# An antibody Fv against a 23S rRNA methyltransferase

The target is the 23S rRNA (pseudouridine1915-N3)-methyltransferase of Clostridiaceae, or a domain of it: MNQNFEVRIIAVGKLKESYLREAEDKLSTLLRKKVKLTLWEVPDEKTKEGASEKEIEKVKTLEGKKMLKHFLPSGKIVAMDLRGKKLKSGEFKRMIKKFSEEETAVQFVIGGSLGLSEEILSMAHQKISFGEMTYPHQLFRIMLLEELVKIEDRV

The starting Fv: VH: QVQLQQSGAELMNPGASVKISCKSTGYTSNNPWLEWVKQRPGHGLEWMGEIFLKNELINHNEKFKGKAIFTADASSNTAYMELSSLTSEDSAVYYCARSWDPAINAPDYWGQGTLVTVSA VL: DVLMTQTPLSLPVSLGDQASISCRSSQTLDEDDEDIQLEWYLQKPGQSPKLLIYKVSYRYSGVPDRVSGSGSGTDFTLKISRVEAEDLGVYYCFQSDDDPNTFGGGTKLEIK

This is the structural model for those sequences.
């Protein structure tokens, strides 16, 4: 990976805890030494308790519309989704290295607490999961940055 | 190919209502949002609002809230706009438009326009 | 609402001239967002608008490289380096960064 390769992360919602924001800042600083990193945080939509399936889909649609503004003209789109392929760290590193050799950018999309809209998911070239843990979705952003920072330019 | 086909021209009396349609056709049909745009004779383009065809989520330009009602039939990939209480100010060409490519995220496919004429 | 002001309203040219059309927003479109949602459209008589430029400076498919867009903040420009007959018509800028989406008032590019 090099400074001509862009990693874009488009995430719904803010990190509520200061230690998460500090972790993001540190990992982002390390990653920016290796690639062009762009991180876009879009506002989440409020969801009332007991919301119907229809209301939940509208919330995800609105969140997805806000994400669309930040998509790059080209590059692979990788959705972070619990139903996605569970990759080991080595598999993830090989996938990203391949993208960096073939594309100018990779874009990671991370939904809010309700997940990603069907529209956003349908645009993804890959759907991946970091396991079946029930961590808050905020941690996925930190875990993603950590996995990206761990990628060495080794052969 | 993606095409947007609008219903034909309408000649209307003041105070009446009119409903115009916009049907999307093509070998791929995943259009997230459909835009409605007004153009009065001798005037520029004016964004009226948008509708998400799958769930009828609507974002209105507040100027047209109450004037224009947006609906959709997702199974036929058709959007509708109903204009009520027509006046001479509603005489215009109305366009539908869609953004097909998320990477562009801008209306790049436009219908042919529907002329609505409200008699004086 | 974001008001998009285009100047000039009419731009008479000779074929082969350079043309420059200005679009000014009433408030800063997000400068920190490199993906400013500002487009340029060309509308010819009796036709629907056609997308020329998206995200300030990217040419839509099929648009010749003599057509370019630039700008930031409140000031955006469309340039045509050598005007051809197919470039004649009314140009509109359009923003979708702030609700509601708004068009500029239009600039008519016409022969002297």
């Amino acid at each position: 990976m090099n400074q001509n390769f862009e990693v874009r992360i488009i995430a719904v919602g803010k990190l509520k805890e200061s230690y998460l924001r500090e972790a993001e800042d540190k990992l982002s600083t390390l990653l920016r030494k290796k690639v062009k990193l762009t991180l876009w945080e879009v506002p989440d939509e409020k969801t009332k308790e007991g919301a119907s399936e229809k209301e939940i889909e509208k919330v995800k649609t609105l969140e997805g519309k806000k994400m669309l503004k930040h998509f790059l003209p080209s590059g692979k789109i990788v959705a972070m989704d619990l139903r996605g392929k569970k990759l080991k760290s080595g598999e993830f590193k090989r996938m990203i290295k391949k993208f960096s050799e073939e594309e100018t950018a990779v874009q990671f999309v991370i939904g809010g607490s309700l997940g990603l809209s069907e529209e956003i998911l349908s645009m993804a070239h890959q759907k991946i999961s970091f396991g079946e843990m029930t961590y808050p979705h905020q941690l996925f952003r930190i875990m993603l940055l950590e996995e990206l920072v761990k990628i060495e330019d080794r052969v | 190919q993606v095409q947007l086909q609008q219903s034909g021209a309408e000649l209307m009396n003041p105070g009446a209502s009119v409903k115009i349609s916009c049907k999307s056709t093509g070998y791929t049909s995943n259009n997230p949002w459909l835009e409605w745009v007004k153009q009065r004779p001798g005037h520029g383009l004016e964004w009226m609002g948008e509708i998400f065809l799958k769930n009828e989520l609507i974002n209105h330009n507040e100027k047209f809230k109450g004037k224009a009602i947006f609906t959709a039939d997702a199974s036929s990939n058709t959007a509708y706009m109903e204009l009520s209480s027509l006046t001479s100010e509603d005489s215009a060409v109305y366009y539908c438009a869609r953004s097909w490519d998320p990477a562009i995220n801008a209306p790049d496919y436009w219908g042919q326009g529907t002329l609505v004429t409200v008699s004086a | 609402d974001v008001l998009m002001t285009q100047t000039p309203l009419s731009l008479p040219v000779s074929l082969g001239d350079q043309a420059s059309i200005s679009c000014r927003s009433s408030q800063t479109l997000d400068e920190d967002d490199e993906d400013i949602q500002l487009e340029w459209y060309l509308q010819k008589p009796g036709q629907s608008p056609k997308l020329l430029i998206y995200k300030v400076s990217y040419r839509y498919s099929g648009v010749p490289d003599r057509v370019s867009g630039s700008g930031s903040g409140t000031d955006f420009t469309l340039k045509i380096s050598r005007v051809e007959a197919e470039d004649l018509g009314v140009y509109y800028c359009f923003q979708s960064d702030d609700d509601p989406n708004t068009f500029g008032g239009g600039t008519k590019l016409e022969i002297k």

Numbering is sequential along each chain. Antibody residues are labelled VH or VL, and all others belong to the target.

The site centres on a lysine-rich helix running through Lys58, Thr61, Lys65 and Lys69, followed by a loop bearing Phe71 and Pro73. VH lies against this helix and a second one carrying Glu119 and Met123. VL meets Lys69 and the loop, and its acidic CDR-L1 reaches Arg8 on a strand.

All structures and outcomes here are computational predictions, with no experiment behind them. Each design mutates the best one so far, the incumbent, and is compared with it.

## VH p.Asn30Tyr and VL p.Tyr58Asn

With these two mutations, the complex is predicted to form less readily, and the incumbent stays. VH Asn30 in CDR-H1 hydrogen-bonds to Ser122, while VL Tyr58 in CDR-L2 rests on Pro73. Aromatic rings suit proline, so losing this one may be costly. The variant has no reliable pose, however, and either mutation could be responsible.

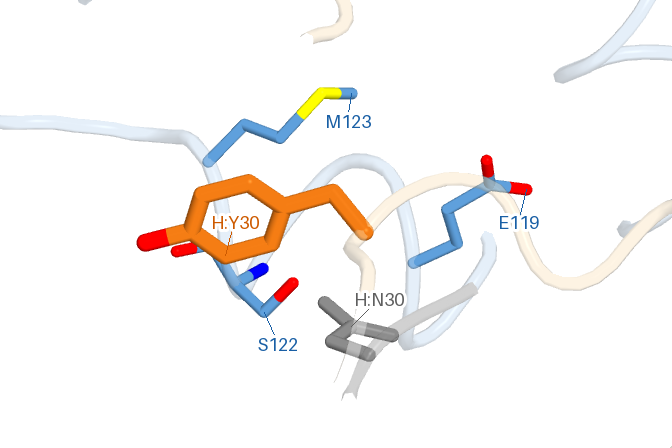
VH p.Asn30Tyr, overlaid on the earlier pose near Glu119, Ser122 and Met123, with the old side chain gray, the new one orange and target residues blue. Throughout, dashed lines are the polar contacts of just the one model drawn; the discussion ignores those that don't recur across predictions.

## VL p.Asp32Gly and p.Lys55Arg

Set against the incumbent, this variant is predicted to bind better, and it takes over. VL residue 32 only grazes Trp40 before and after, and VL Arg55 keeps the lysine's hydrogen bond to the Phe71 backbone. These contacts do not explain the gain.

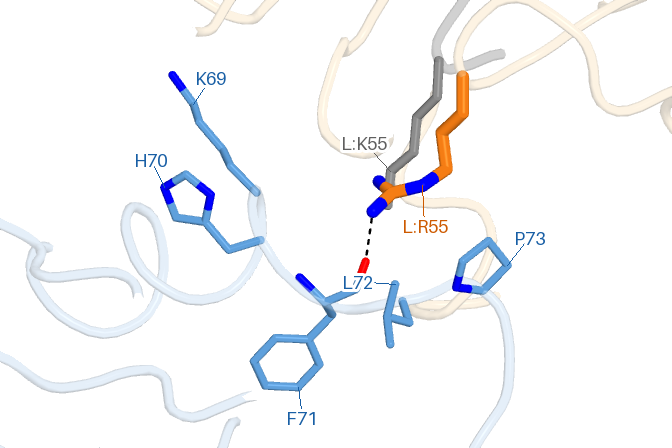
VL p.Lys55Arg beside Phe71, Leu72 and Pro73.

## VH p.Asn55Gly and p.Pro102Leu, VL p.Glu31Asp and p.Asp35Glu

This design is a far worse predicted binder than the incumbent and is set aside. VH Asn55 touches Lys58 and hydrogen-bonds to Thr61, VH Pro102 lies on Met123, and VL Glu31 skims Trp40. VL Asp35 pairs with Arg8 and hydrogen-bonds to Trp40 and His70. Glutamate preserves that charge but alters its reach. Without a dependable model, the loss cannot be apportioned.

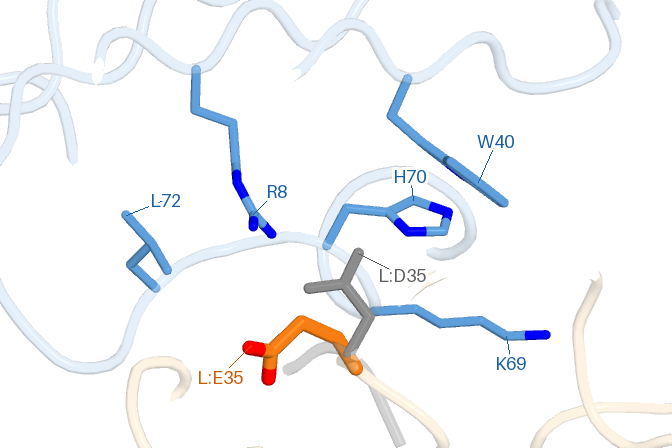
VL p.Asp35Glu among Arg8, Trp40 and His70.

## VL p.Asp97Tyr

Upon VL p.Asp97Tyr, the modelled complex forms far less readily, leaving the incumbent in place. VL Asp97 in CDR-L3 makes only glancing contact with Lys69, which hardly accounts for so large an effect. The ring may crowd the interface, or a nearby negative charge may matter, but the variant cannot be placed well enough to tell.

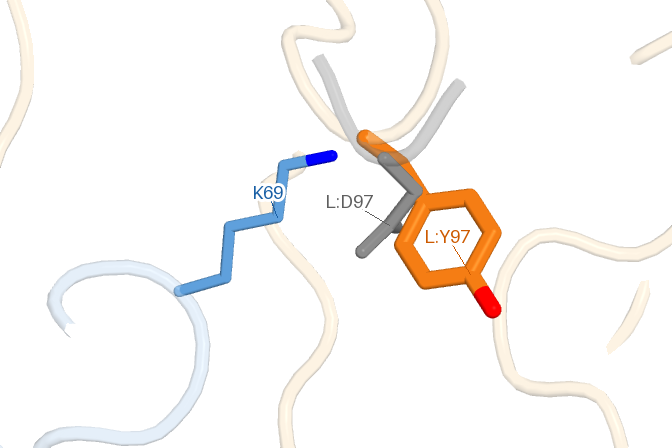
VL p.Asp97Tyr near Lys69.

## VH p.Trp33Gly, VL p.Asp30Gln and p.Asp35Tyr

Predicted binding is judged far worse than the incumbent's, and the design is dropped. Glycine removes the VH Trp33 indole that lies against Lys65. VL Asp35 loses the charge it offers Arg8, and VL Asp30, at the fringe of Trp40 and His70, also turns neutral. No convincing pose emerges to separate these effects.

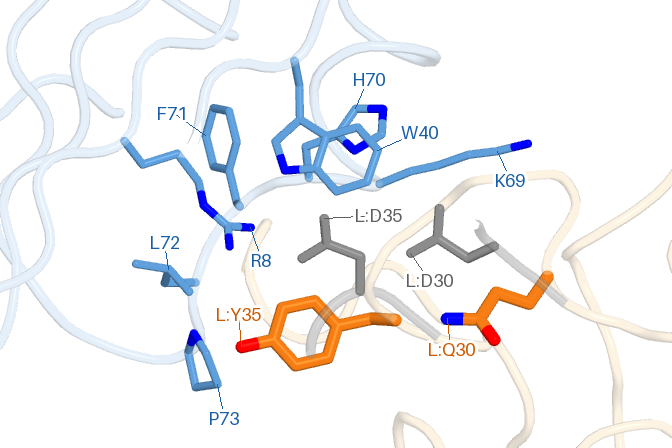
VL p.Asp35Tyr and p.Asp30Gln near Arg8, Trp40 and His70.

## VL p.Asp35Met

The VL p.Asp35Met variant is a better predicted binder and becomes the incumbent. It gives up the aspartate's salt bridge to Arg8 and hydrogen bonds to Trp40 and His70, settling instead against His70 and Leu72.

Its neighbours adjust. VL Glu34 leaves Arg8, the backbone of VL Asp33 hydrogen-bonds to that arginine, and VL Glu31 meets Trp40. Farther away, VH Trp33 gains contact with Thr61. The acidic loop apparently has charge to spare, so a flexible nonpolar side chain can serve better here than another carboxylate.

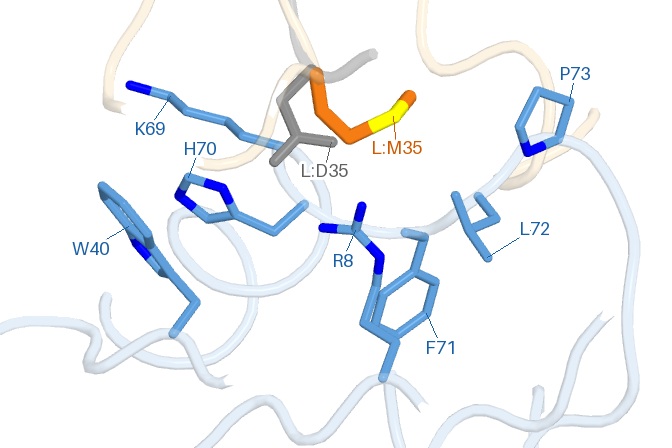
VL p.Asp35Met with Arg8, Trp40, His70 and Leu72.

## VH p.Phe52Pro, VL p.Asp33Ser and p.Ser96Lys

With these mutations, complex formation is predicted to be far less favorable, and none is kept. Proline removes the VH Phe52 ring from Thr61 and Glu119. Serine cannot reproduce the salt bridge to Arg8 made by VL Asp33, which also contacts Trp40 and His70. VL Lys96 introduces positive charge near Lys69. Any of these could contribute, and the pose is too uncertain to say which.

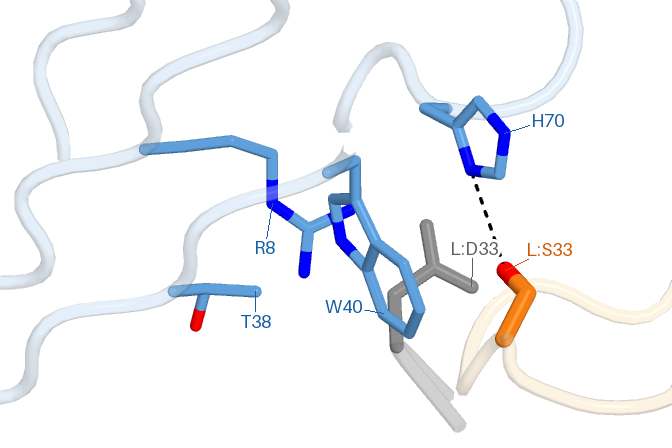
VL p.Asp33Ser near Arg8, Trp40 and His70.

## VL p.Glu34Arg

Compared with the incumbent, VL p.Glu34Arg has worse predicted binding and is not adopted. The glutamate forms a salt bridge with Lys36, whereas the arginine lies against Trp40 and His70. VL Asp33 loses its salt bridge to Arg8 and its hydrogen bond to His70, and VL Glu31 leaves Trp40. Reversing one charge seems to unsettle the surrounding loop.

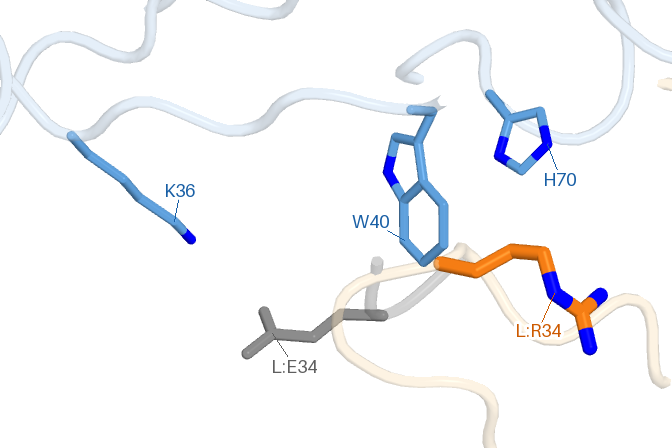
VL p.Glu34Arg with Lys36, Trp40 and His70.

## VH p.Pro102Val, VL p.Gly32Trp, p.Glu34Tyr and p.Met35Asp

This variant is expected to be a far worse binder, so the incumbent stands. It removes the charge VL Glu34 offers Lys36, undoes the methionine that meets His70 and Leu72, and replaces VH Pro102 at Met123. Tryptophan in place of VL Gly32 may also crowd the loop near Trp40, though no trustworthy structure confirms this.

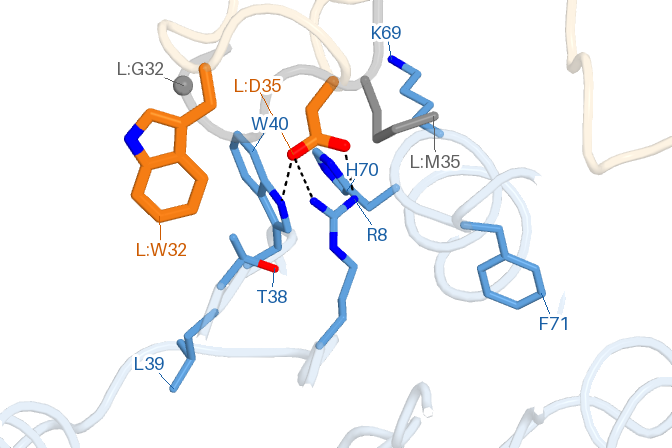
VL p.Met35Asp and p.Gly32Trp near Arg8, Trp40 and His70.

## VH p.Asn30Asp and p.Glu50Gln, VL p.Ser96Leu

After these mutations, the complex is computed to form far less readily, and its pose is unresolved. The incumbent remains. VH Asn30 only brushes Glu119 and Met123, as VL Ser96 does Lys69. VH Glu50 in CDR-H2, however, forms a salt bridge with Lys65 that neutral glutamine cannot make. That is a plausible cause, though not an isolated one.

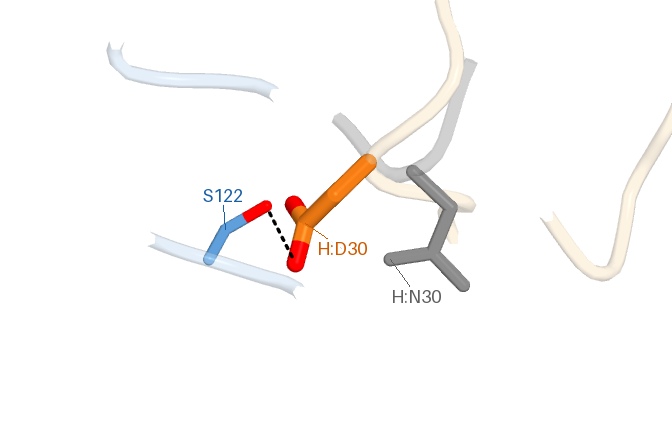
VH p.Asn30Asp near Ser122.

## VH p.Trp33Thr, VL p.Asp33Ser and p.Met35Trp

Against the incumbent, predicted binding is far worse, and the mutations are discarded. Threonine offers Thr61 and Lys65 much less surface than VH Trp33 does, and VL Asp33 again loses the charge that pairs with Arg8. A rigid indole may also fit His70 and Leu72 less well than VL Met35. With no secure pose, these remain inferences.

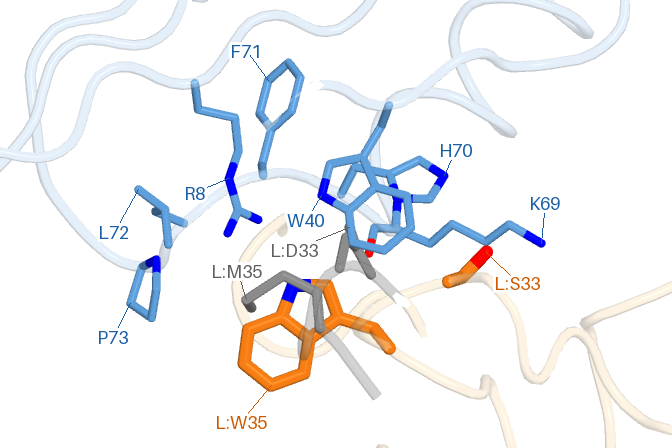
VL p.Met35Trp and p.Asp33Ser near Arg8, Trp40, His70 and Leu72.

## VH p.Glu50Asp and p.Lys54Ile, VL p.Asp33Tyr

This design is modelled as a far worse binder, with no settled pose, and the incumbent holds. VH Lys54 has no stable target contact to lose, but the other mutations affect salt bridges. The shorter VH Asp50 may fall short of Lys65, and VL Tyr33 has no charge for Arg8.

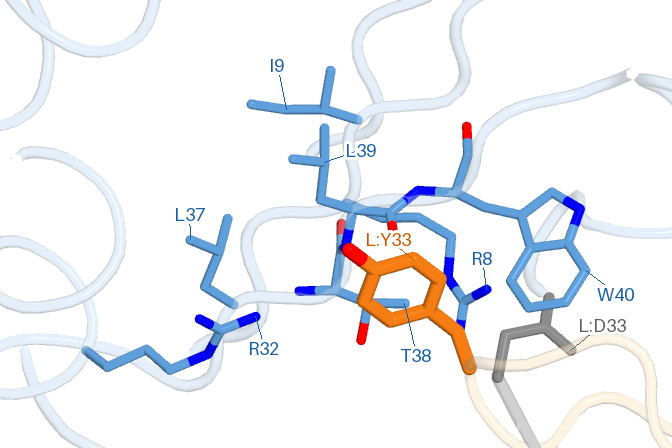
VL p.Asp33Tyr, overlaid on the earlier pose near Arg8, Thr38 and Trp40.

## VH p.Asn31Leu, p.Asn55Tyr and p.Ala103Leu, VL p.Met35Thr

With these four mutations, the complex is predicted to form more readily, giving a new incumbent. VH Tyr55 trades a hydrogen bond to Thr61 for contact along the target's Lys54, Glu57 and Lys58, whose methylene groups suit a flat ring. In CDR-H3, VH Leu103 reaches the nonpolar Phe71, Ile77 and Met123, where alanine meets only Pro73. VL Thr35 leaves Leu72 but stays on His70 and hydrogen-bonds to the Lys69 backbone. VH residue 31 has no steady contact in either form.

Elsewhere, VH Lys54 pairs with Glu118, VH Trp33 shifts from Thr61 to Leu62, VL Arg55 meets Pro73, and VH Asn105 leaves Leu68. Broader packing probably helps, but no single mutation can be credited.

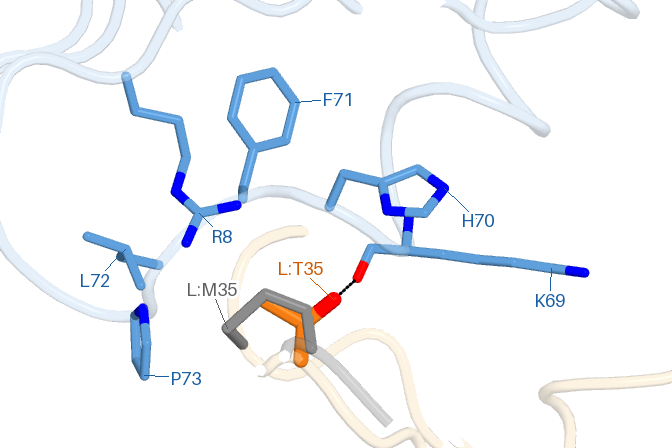
VL p.Met35Thr beside Lys69, His70 and Leu72.

## VL p.Glu34Arg in the VL Thr35 background

Tested against this incumbent, VL p.Glu34Arg is predicted to bind worse and is not retained. The arginine exchanges the Lys36 salt bridge for one with Glu6 and touches Leu72, while VL Thr35 gains packing with Lys69. Yet VL Asp33 loses its backbone hydrogen bond to Arg8 and its hold on His70. In both backgrounds, the arginine's new contacts apparently fail to repay the disturbance next door.

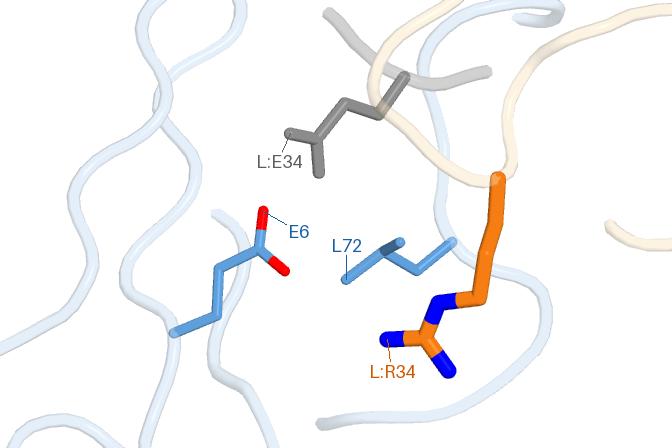
VL p.Glu34Arg near Glu6 and Leu72, with the earlier binder overlaid on the new pose.

## VH p.Pro32Gly and p.Phe52Tyr, VL p.Arg55Lys

This variant is a better predicted binder than the incumbent and replaces it. VH Gly32 grazes Glu119, where proline has no steady contact, and VH Tyr52 keeps Thr61 but loses Glu119. VL Lys55 retains the hydrogen bond to the Phe71 backbone while giving up the arginine's contacts with Leu68 and Pro73. VH Asn105 returns to Leu68. The contacts offer no clear reason for the gain, but arginine is evidently dispensable at VL position 55.

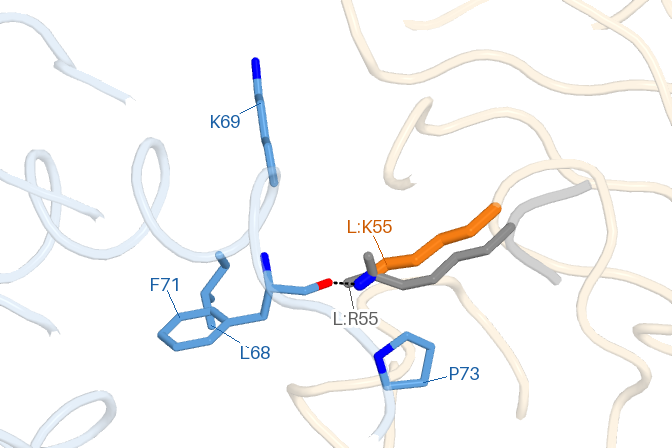
VL p.Arg55Lys with Leu68, Phe71 and Pro73.

## VH p.Leu31Thr, p.Pro102Gly and p.Leu103Phe, VL p.Asp33Gln

Upon these mutations, the modelled complex forms less readily, and the incumbent is kept. VH Thr31 and VH Gly102 barely reach Glu118 and Met123, respectively, which their predecessors pack against. VH Phe103 keeps Pro73, Ile77 and Met123 but loses Phe71. VL Gln33 stays on Trp40 and trades the Arg8 salt bridge for a hydrogen bond to His70, while VL Gln37 loses its bond to the Lys69 backbone. Several small losses may add up.

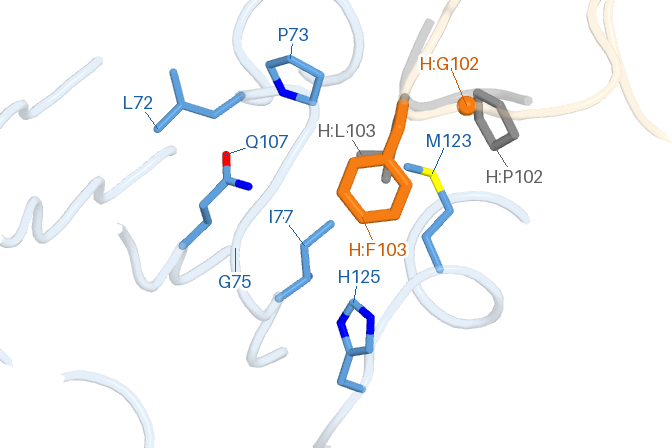
VH p.Leu103Phe and p.Pro102Gly near Pro73, Ile77 and Met123.

## What the target asks of a binder

The best design overall has a confidently modelled interface and is predicted to bind far better than the start. It carries VH p.Asn31Leu, p.Pro32Gly, p.Phe52Tyr, p.Asn55Tyr and p.Ala103Leu, with VL p.Asp32Gly and p.Asp35Thr.

Its sequence: VH: QVQLQQSGAELMNPGASVKISCKSTGYTSNLGWLEWVKQRPGHGLEWMGEIYLKYELINHNEKFKGKAIFTADASSNTAYMELSSLTSEDSAVYYCARSWDPLINAPDYWGQGTLVTVSA VL: DVLMTQTPLSLPVSLGDQASISCRSSQTLDEGDETIQLEWYLQKPGQSPKLLIYKVSYRYSGVPDRVSGSGSGTDFTLKISRVEAEDLGVYYCFQSDDDPNTFGGGTKLEIK

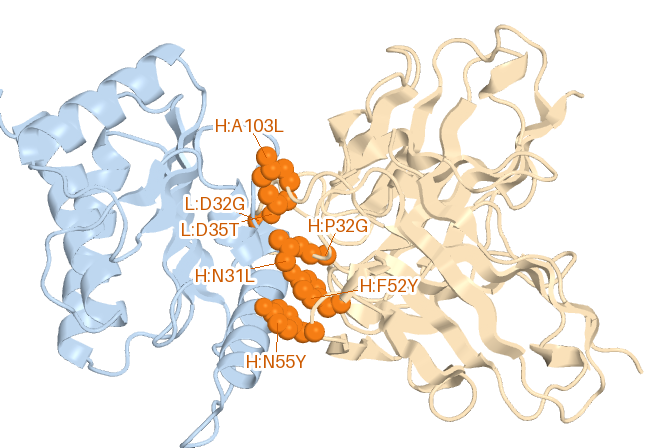
The final complex, with the target pale blue, the binder pale orange and side chains that differ from the start as orange spheres.

Along the lysine-rich helix, the predictions favor broad side chains: aromatics at VH positions 33, 52 and 55, supported by VH Leu57. Nonpolar VH Pro102 and VH Leu103 cover the patch around Met123, and VL Tyr54 and VL Tyr58 lie on Pro73.

They also favor matched charges, with VH Glu50 at Lys65, VH Lys54 at Glu118, VL Asp33 at Arg8 and VL Glu34 at Lys36. VL Thr35, VL Gln37 and VL Lys55 supply hydrogen bonds to the backbone of Lys69 or Phe71. VL position 35 needs no charge, and both methionine and threonine appear there in improved designs.

The clearest things to avoid are arginine at VL position 34 and tyrosine at VL position 97, each unfavorable on its own. The predictions also discourage shrinking VH Trp33 or replacing VH Glu50, VH Pro102 or VL Asp33, although that evidence comes only from combined mutations.